The starting design is an antibody Fv that sits against a helical stretch of a bacterial nucleoid DNA-binding protein, holding it with CDR-H2, CDR-H3 and CDR-L3.

Target sequence: MNKQELLEAVASQTGTSKSAAEESINAVLATVLTEVSAGHAVQLIGFGTFGRGERAARTGRNPQTGEAVDIAAAKTVKFTAGKAFKDAVNAS

Starting design: VH: QITLKESGPTLVKPTQTLTLTCTVSGFSSNGYEDHWIRQPPGKALEWLGVIFPNDITFYNAAFMSRLTITKDNSKNQVVLTMNNMDPVDTATYYCARAEISDREIEYWGQGTLVTVSS VL: DIQMTQSPSSLSASVGDRVTITCKASQDIEKRLAWYQQKPGKAPKLLIYDASSRYTGVPDRFSGSGYGTDFTFTISSLQPEDIATYFCQQYRSHRGTFGQGTKLEIK

Predicted complex (target, then binder):
Amino acid sequence: MNKQELLEAVASQTGTSKSAAEESINAVLATVLTEVSAGHAVQLIGFGTFGRGERAARTGRNPQTGEAVDIAAAKTVKFTAGKAFKDAVNAS
Amino acid sequence: QITLKESGPTLVKPTQTLTLTCTVSGFSSNGYEDHWIRQPPGKALEWLGVIFPNDITFYNAAFMSRLTITKDNSKNQVVLTMNNMDPVDTATYYCARAEISDREIEYWGQGTLVTVSS
Amino acid sequence: DIQMTQSPSSLSASVGDRVTITCKASQDIEKRLAWYQQKPGKAPKLLIYDASSRYTGVPDRFSGSGYGTDFTFTISSLQPEDIATYFCQQYRSHRGTFGQGTKLEIK
């Protein structure tokens, strides 16, 4: 299911136009993007939590040459599923 | 040096479609949101819309039916399209940029005056 | 949309005066408020963000305060180069809105 199919499904389930569903879904996606980019978590009880993680700077190896390389610290995006969501997926 | 520059026609006729291009130089578009803002001569700043790195857009409700904002990341360009121009749309048009983590507008283009008249 | 009401709409002051401009939001915007300076014929420049933080290179005479719906911008000692129009903008929502501006003139 791609974004357009998701929008059609939401519009059908709520009895709204696809345009109205798109506005609401876009606001959710943009809010999650900006909050997580600012280092704030977005917690949806019963579903999961979107957050920002960190990967520390470290030394790795070039797999072709075996030489040590420095790997810079990075900010990451993570989603932690809630128990209800995990249990539902596992029961299917 | 980080710069934004608006380009496009400076004169359009009523009912025509305006297309303005903002060319951004000096940094990647990934982590930035881009805005279009206008200012009628001697009047207040009027926010038109925004585009996010994931191509999501929001528009001023007064202009939603006439506005489209798109971008071309390969050219570092943000494009405003505004349909059905009217003389009251005569204004200086600015593109502007903010980091999505902070969201205050840090970078402004110099602006371009668009006159709408017969 | 969140409406921003800025006052006064114009103001005249002498060099060395303390100048105060206010913005009121139609709903709670927390601290998501910026102040811009626009000199005649120029694009706006960011002065204050997050209600009270000065942007890089902004002189100490410029300050801001507020939280929620009521915000204040202050120039502690007006200088001749401060002739400009000043705007507030909220960015709590994705539909950022501006106040109508305050035109500042020197007597």

All structures and binding effects described here are computed; none has been measured. Numbering runs sequentially along each chain rather than by an antibody scheme. Binder residues are marked heavy or light, and the rest belong to the target.

In CDR-H2, heavy Phe52 rests on Leu33 and Thr34, heavy Ile56 on Asn26 and Leu29, and heavy Phe58 across Asn26, Ala27 and Ala30. Further along the helix, CDR-H3 sets heavy Ile100 against Leu33 and Ser37, heavy Ser101 against Ser37, and heavy Arg103 against Thr34. From CDR-L3, light His94 touches Ala30 and hydrogen-bonds to Thr31, including its backbone, while light Arg95 forms a salt bridge with Glu23. Each mutant is made from, and compared with, the best design so far, called the reference.

With heavy I56Y, predicted engagement of the target weakens. The isoleucine fits against Asn26 and Leu29, whereas the tyrosine mutant cannot be placed with confidence. A long, polar-tipped ring may be too much for a site that accommodates a compact aliphatic group.

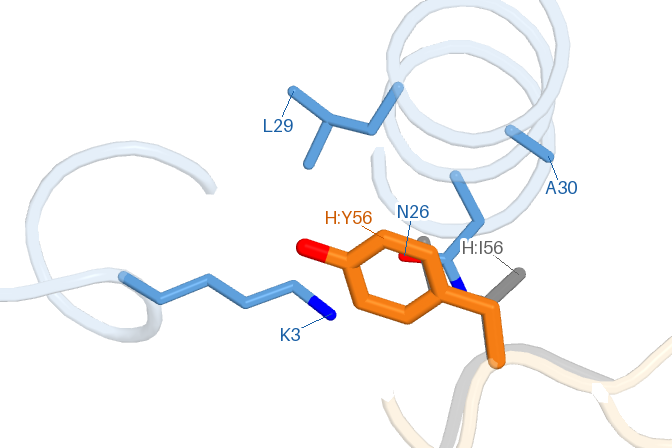
Heavy I56Y near target Lys3, Asn26, Leu29 and Ala30, with the old side chain gray, the new one orange and target residues blue. Throughout, dashed lines are the polar contacts of just the one model drawn; the discussion ignores those that don't recur across predictions.

Given heavy R103H, the mutant is expected to fall short of the reference in binding. Arginine lies against Thr34, and histidine yields no reliable pose. The short, stiff ring plausibly cannot follow the path of the flexible arginine.

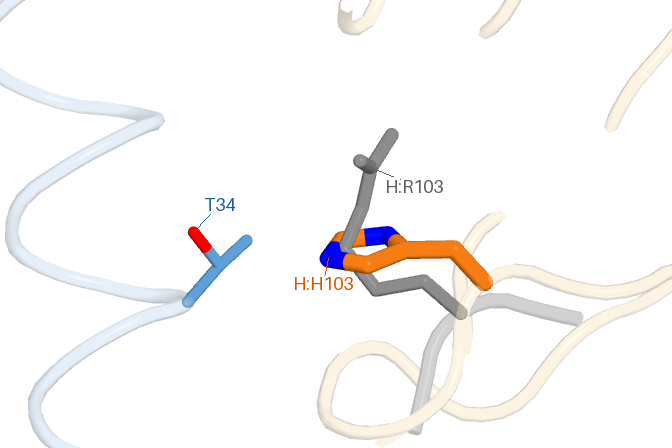
Heavy R103H beside target Thr34.

The heavy F58W mutant is one to drop, with weaker predicted binding. Phenylalanine covers Asn26, Ala27 and Ala30, where the small alanines let a ring come close to the helix. The tryptophan's placement is uncertain, so it is only an inference that the wider indole outgrows this patch.

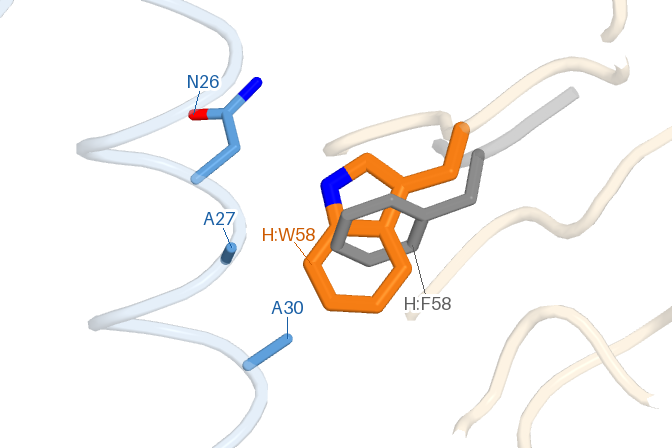
Heavy F58W laid onto the reference pose, with target Asn26, Ala27 and Ala30.

Against the reference, light R32T is predicted to leave binding about the same. This CDR-L1 arginine only grazes His40, and threonine makes no lasting contact, so there seems little to lose or gain. The substitution is not carried forward.

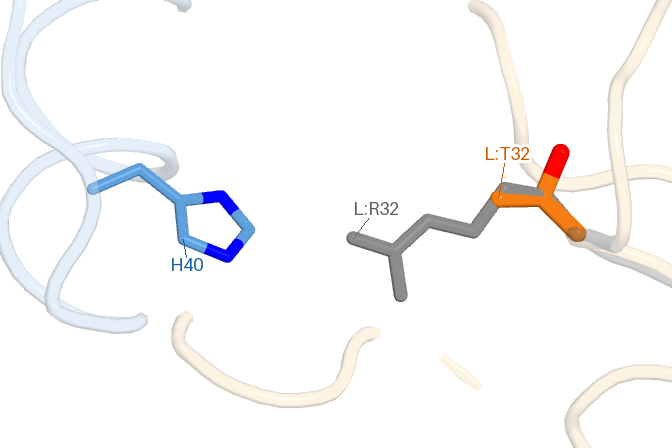
Light R32T beside target His40.

Modelled engagement falls sharply with heavy I56R. In place of the isoleucine's packing on Asn26 and Leu29, there is no dependable pose to inspect. Like tyrosine, arginine is longer and more polar than isoleucine, and bringing a charge beside Leu29 may account for the steeper loss.

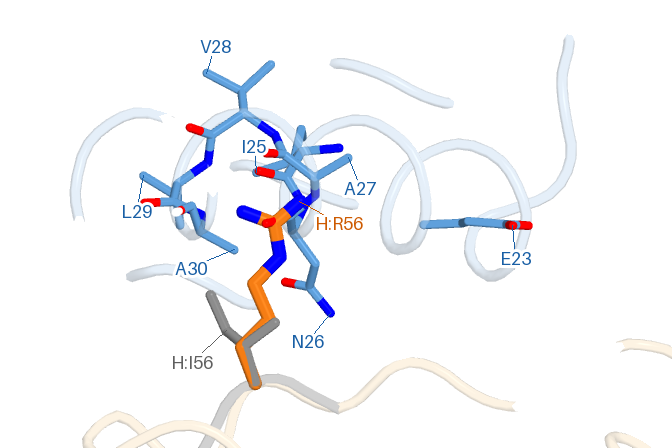
Heavy I56R laid onto the reference pose, with target Glu23 and Ile25 through Ala30.

With heavy P53Y and heavy S101W together, binding is expected to fall far below the reference. The proline just brushes Leu33 and the serine sits against Ser37; neither replacement can be positioned reliably. Two bulky rings could crowd the helix, and losing proline could reshape CDR-H2, but the blame cannot be divided between them.

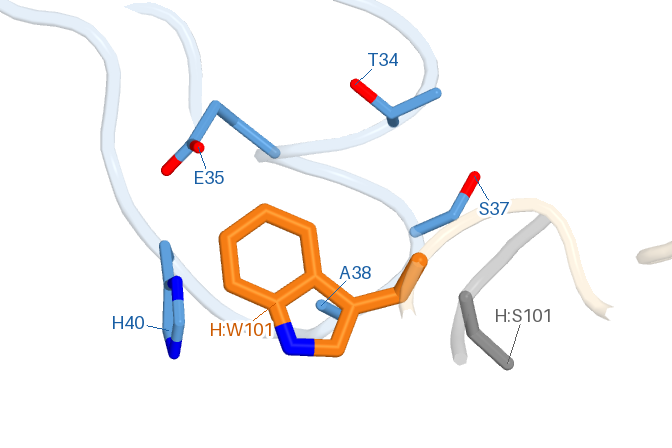
Heavy S101W with target Thr34, Glu35, Ser37, Ala38 and His40.

Heavy R103E is a discard, predicted to bind far worse. The arginine's contact with Thr34 gives way to an unsettled model. Glutamate both shortens the side chain and reverses its charge, and either could matter, although the arginine has no salt bridge to the target that would explain so large a loss.

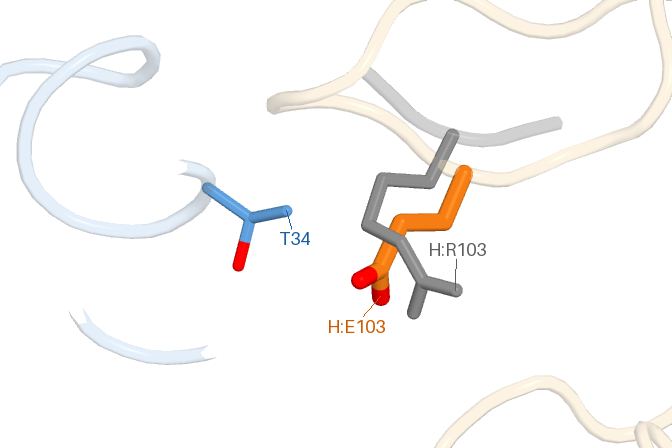
Heavy R103E laid onto the reference pose, with target Thr34.

Relative to the reference, heavy I100V with heavy S101A is predicted to make a better binder. Valine keeps Leu33 but gives up Ser37, which alanine still touches as the serine did. Over in CDR-H2, heavy Asn54 now reaches Leu33. Trimming CDR-H3 may let the helix settle more comfortably against the loops, though neither substitution can be credited alone. Both enter the reference.

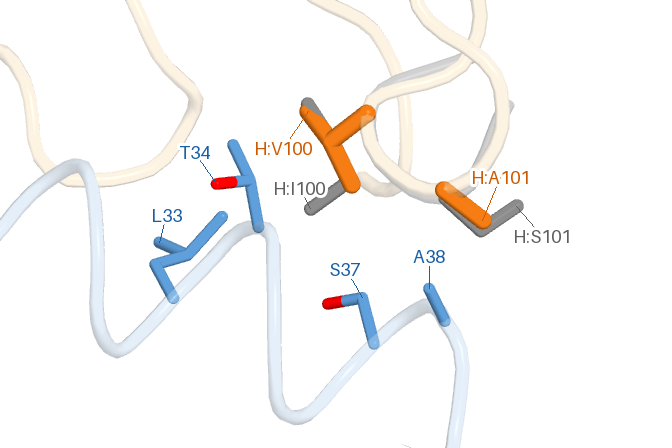
Heavy I100V and S101A with target Leu33, Thr34, Ser37 and Ala38.

With heavy N54F, computed engagement strengthens. The asparagine touches Leu33, yet phenylalanine holds no consistent target contact in this model. Meanwhile, light His94 trades a hydrogen bond to Thr31 for packing against it. A hydrophobic ring near Leu33 is chemically reasonable, but these contacts do not explain the gain. The substitution is carried forward.

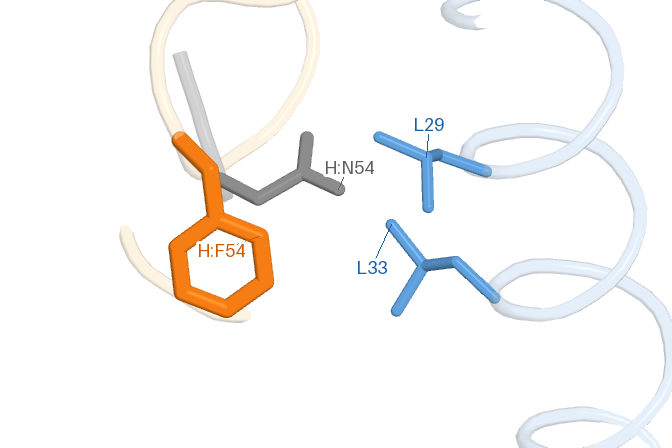
Heavy N54F with target Leu29 and Leu33.

Given heavy F58T and light H94M, the mutant is expected to bind less well than the reference. Threonine loses the ring's hold on Asn26, Ala27 and Ala30, while methionine keeps Ala30 but not Thr31. Heavy Phe52 picks up Ala30 and Leu33, and heavy Ile56 picks up Ala30, apparently without making up the difference. Losing the phenyl ring is a plausible cause, but neither substitution is tested alone.

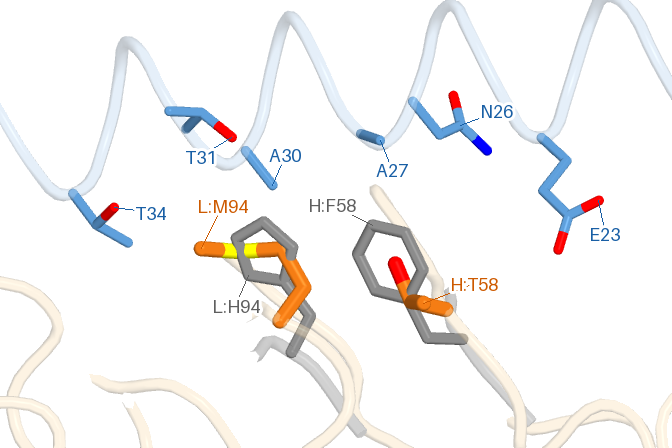
Light H94M and heavy F58T with target Glu23, Asn26, Ala27, Ala30, Thr31 and Thr34.

Light H94F is a keeper, with better predicted binding, and joins the reference. Phenylalanine lies on Ala30 and Thr31, just as histidine does. Since the partners are unchanged, the benefit probably comes from a larger, less polar ring that better matches their methyl groups and costs less to remove from water.

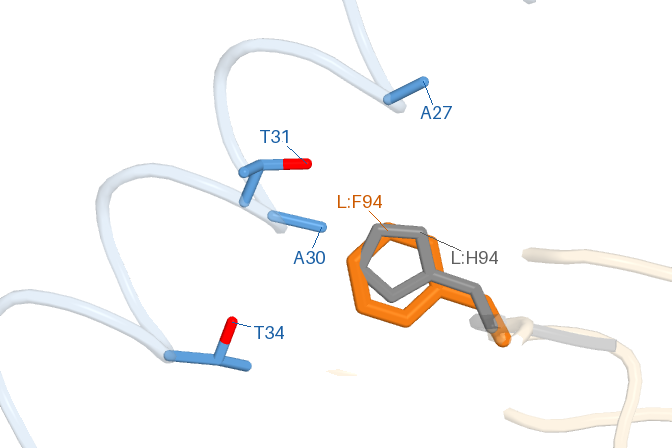
Light H94F with target Ala27, Ala30, Thr31 and Thr34.

Compared with that reference, light F94S is predicted to give a poorer binder. The ring's contacts with Ala30 and Thr31 disappear, and serine finds no stable replacement. This supports the idea that the position needs enough nonpolar surface to reach and cover the helix.

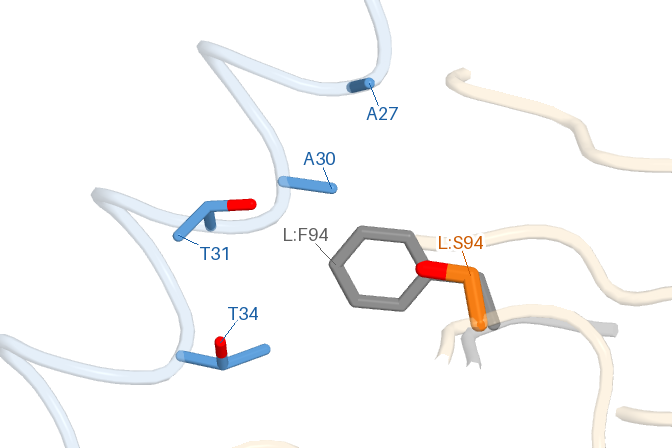
Light F94S with target Ala27, Ala30, Thr31 and Thr34.

Predicted engagement stays essentially level with heavy E33I. Neither glutamate nor isoleucine at this CDR-H1 position keeps in touch with the target. Heavy Phe52 gains Ala30 and heavy Ala101 gains Ala38, but these additions bring no evident benefit, and the reference stands.

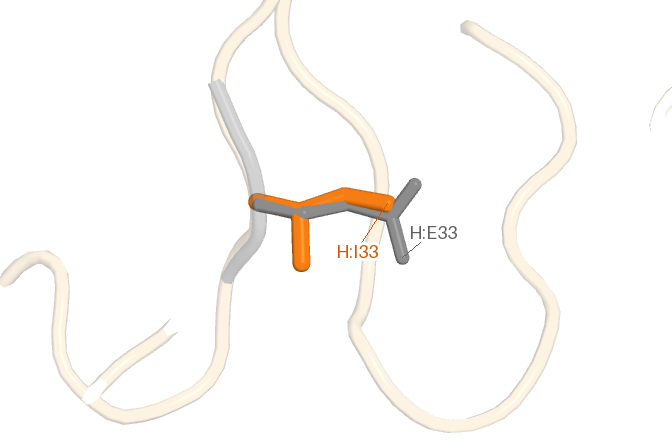
Heavy E33I, with no target residue close enough to draw.

With heavy R103Y, binding is expected to trail the reference by a wide margin. Tyrosine preserves the packing on Thr34 and even adds a hydrogen bond to it. Elsewhere, heavy Ala101 gains Ala38, but heavy Val100 loses Leu33. The ring may shift CDR-H3 off that hydrophobic contact, though this hardly accounts for the size of the drop. Taken with histidine and glutamate, it suggests a need for arginine's flexible reach, its positive charge, or both.

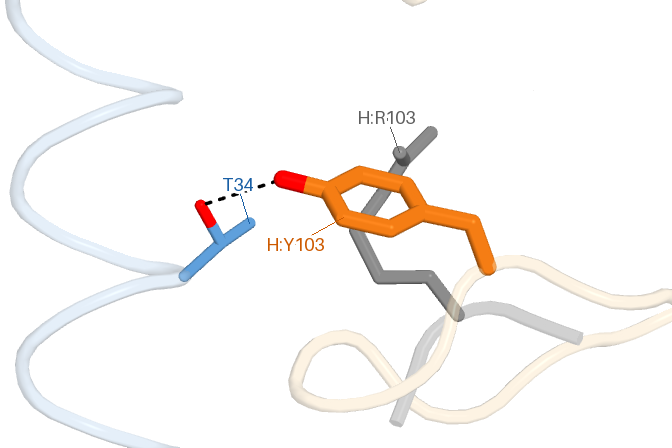
Heavy R103Y beside target Thr34.

Heavy V100H is one to set aside, with much weaker predicted binding. Histidine touches Leu33 as valine does and adds a hydrogen bond to Ser37, so the contacts alone do not explain the loss. Burying a larger, polar ring against leucine may cost more than that bond returns.

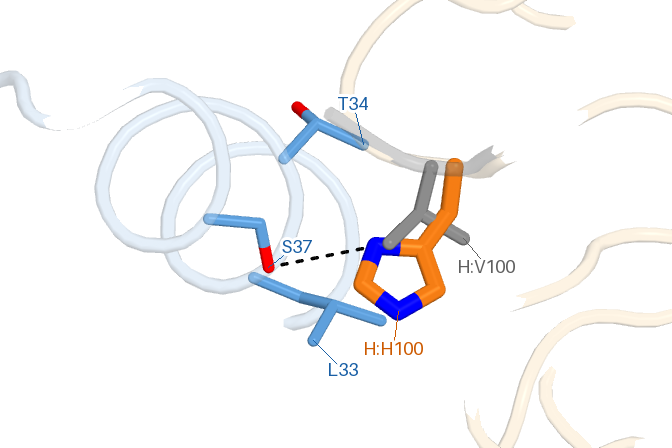
Heavy V100H with target Leu33, Thr34 and Ser37.

The best design overall carries heavy N54F, I100V and S101A together with light H94F, and is predicted to bind far better than the start.

Final design: VH: QITLKESGPTLVKPTQTLTLTCTVSGFSSNGYEDHWIRQPPGKALEWLGVIFPFDITFYNAAFMSRLTITKDNSKNQVVLTMNNMDPVDTATYYCARAEVADREIEYWGQGTLVTVSS VL: DIQMTQSPSSLSASVGDRVTITCKASQDIEKRLAWYQQKPGKAPKLLIYDASSRYTGVPDRFSGSGYGTDFTFTISSLQPEDIATYFCQQYRSFRGTFGQGTKLEIK

Its interface is modelled with moderate confidence. Here heavy Pro53 and heavy Phe54 both lie against Leu33, and heavy Phe52 is not among the steady contacts. The heavy Phe54 contact could explain that substitution's benefit, but it is absent from the earlier model and remains tentative.

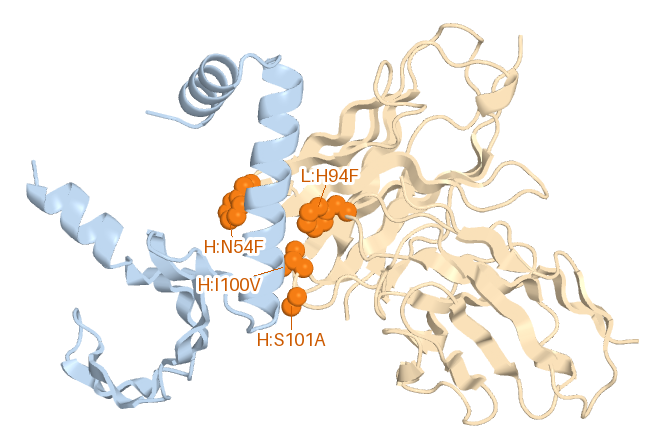
The final complex, with the target pale blue, the binder pale orange and side chains that differ from the start as orange spheres.

For this target, the predictions favor close, mostly nonpolar packing along the helix from Asn26 to Ser37. That means a compact aliphatic residue at heavy 56, and phenyl rings at heavy 58 and light 94 over the patch around Ala30. Around Leu33 and Ser37, they favor phenylalanine at heavy 54 and the small valine and alanine pair at heavy 100 and 101. Arginine is preferred at heavy 103, against Thr34, over every replacement tried. Light Arg95 retains its salt bridge to Glu23, although its contribution is untested. The predictions argue against extra bulk at heavy 56 or 58, large rings at heavy 53 and 101 together, charged or polar groups against Leu29 and Leu33, and a small polar residue at light 94. On this surface, an added hydrogen bond is not enough to expect tighter binding.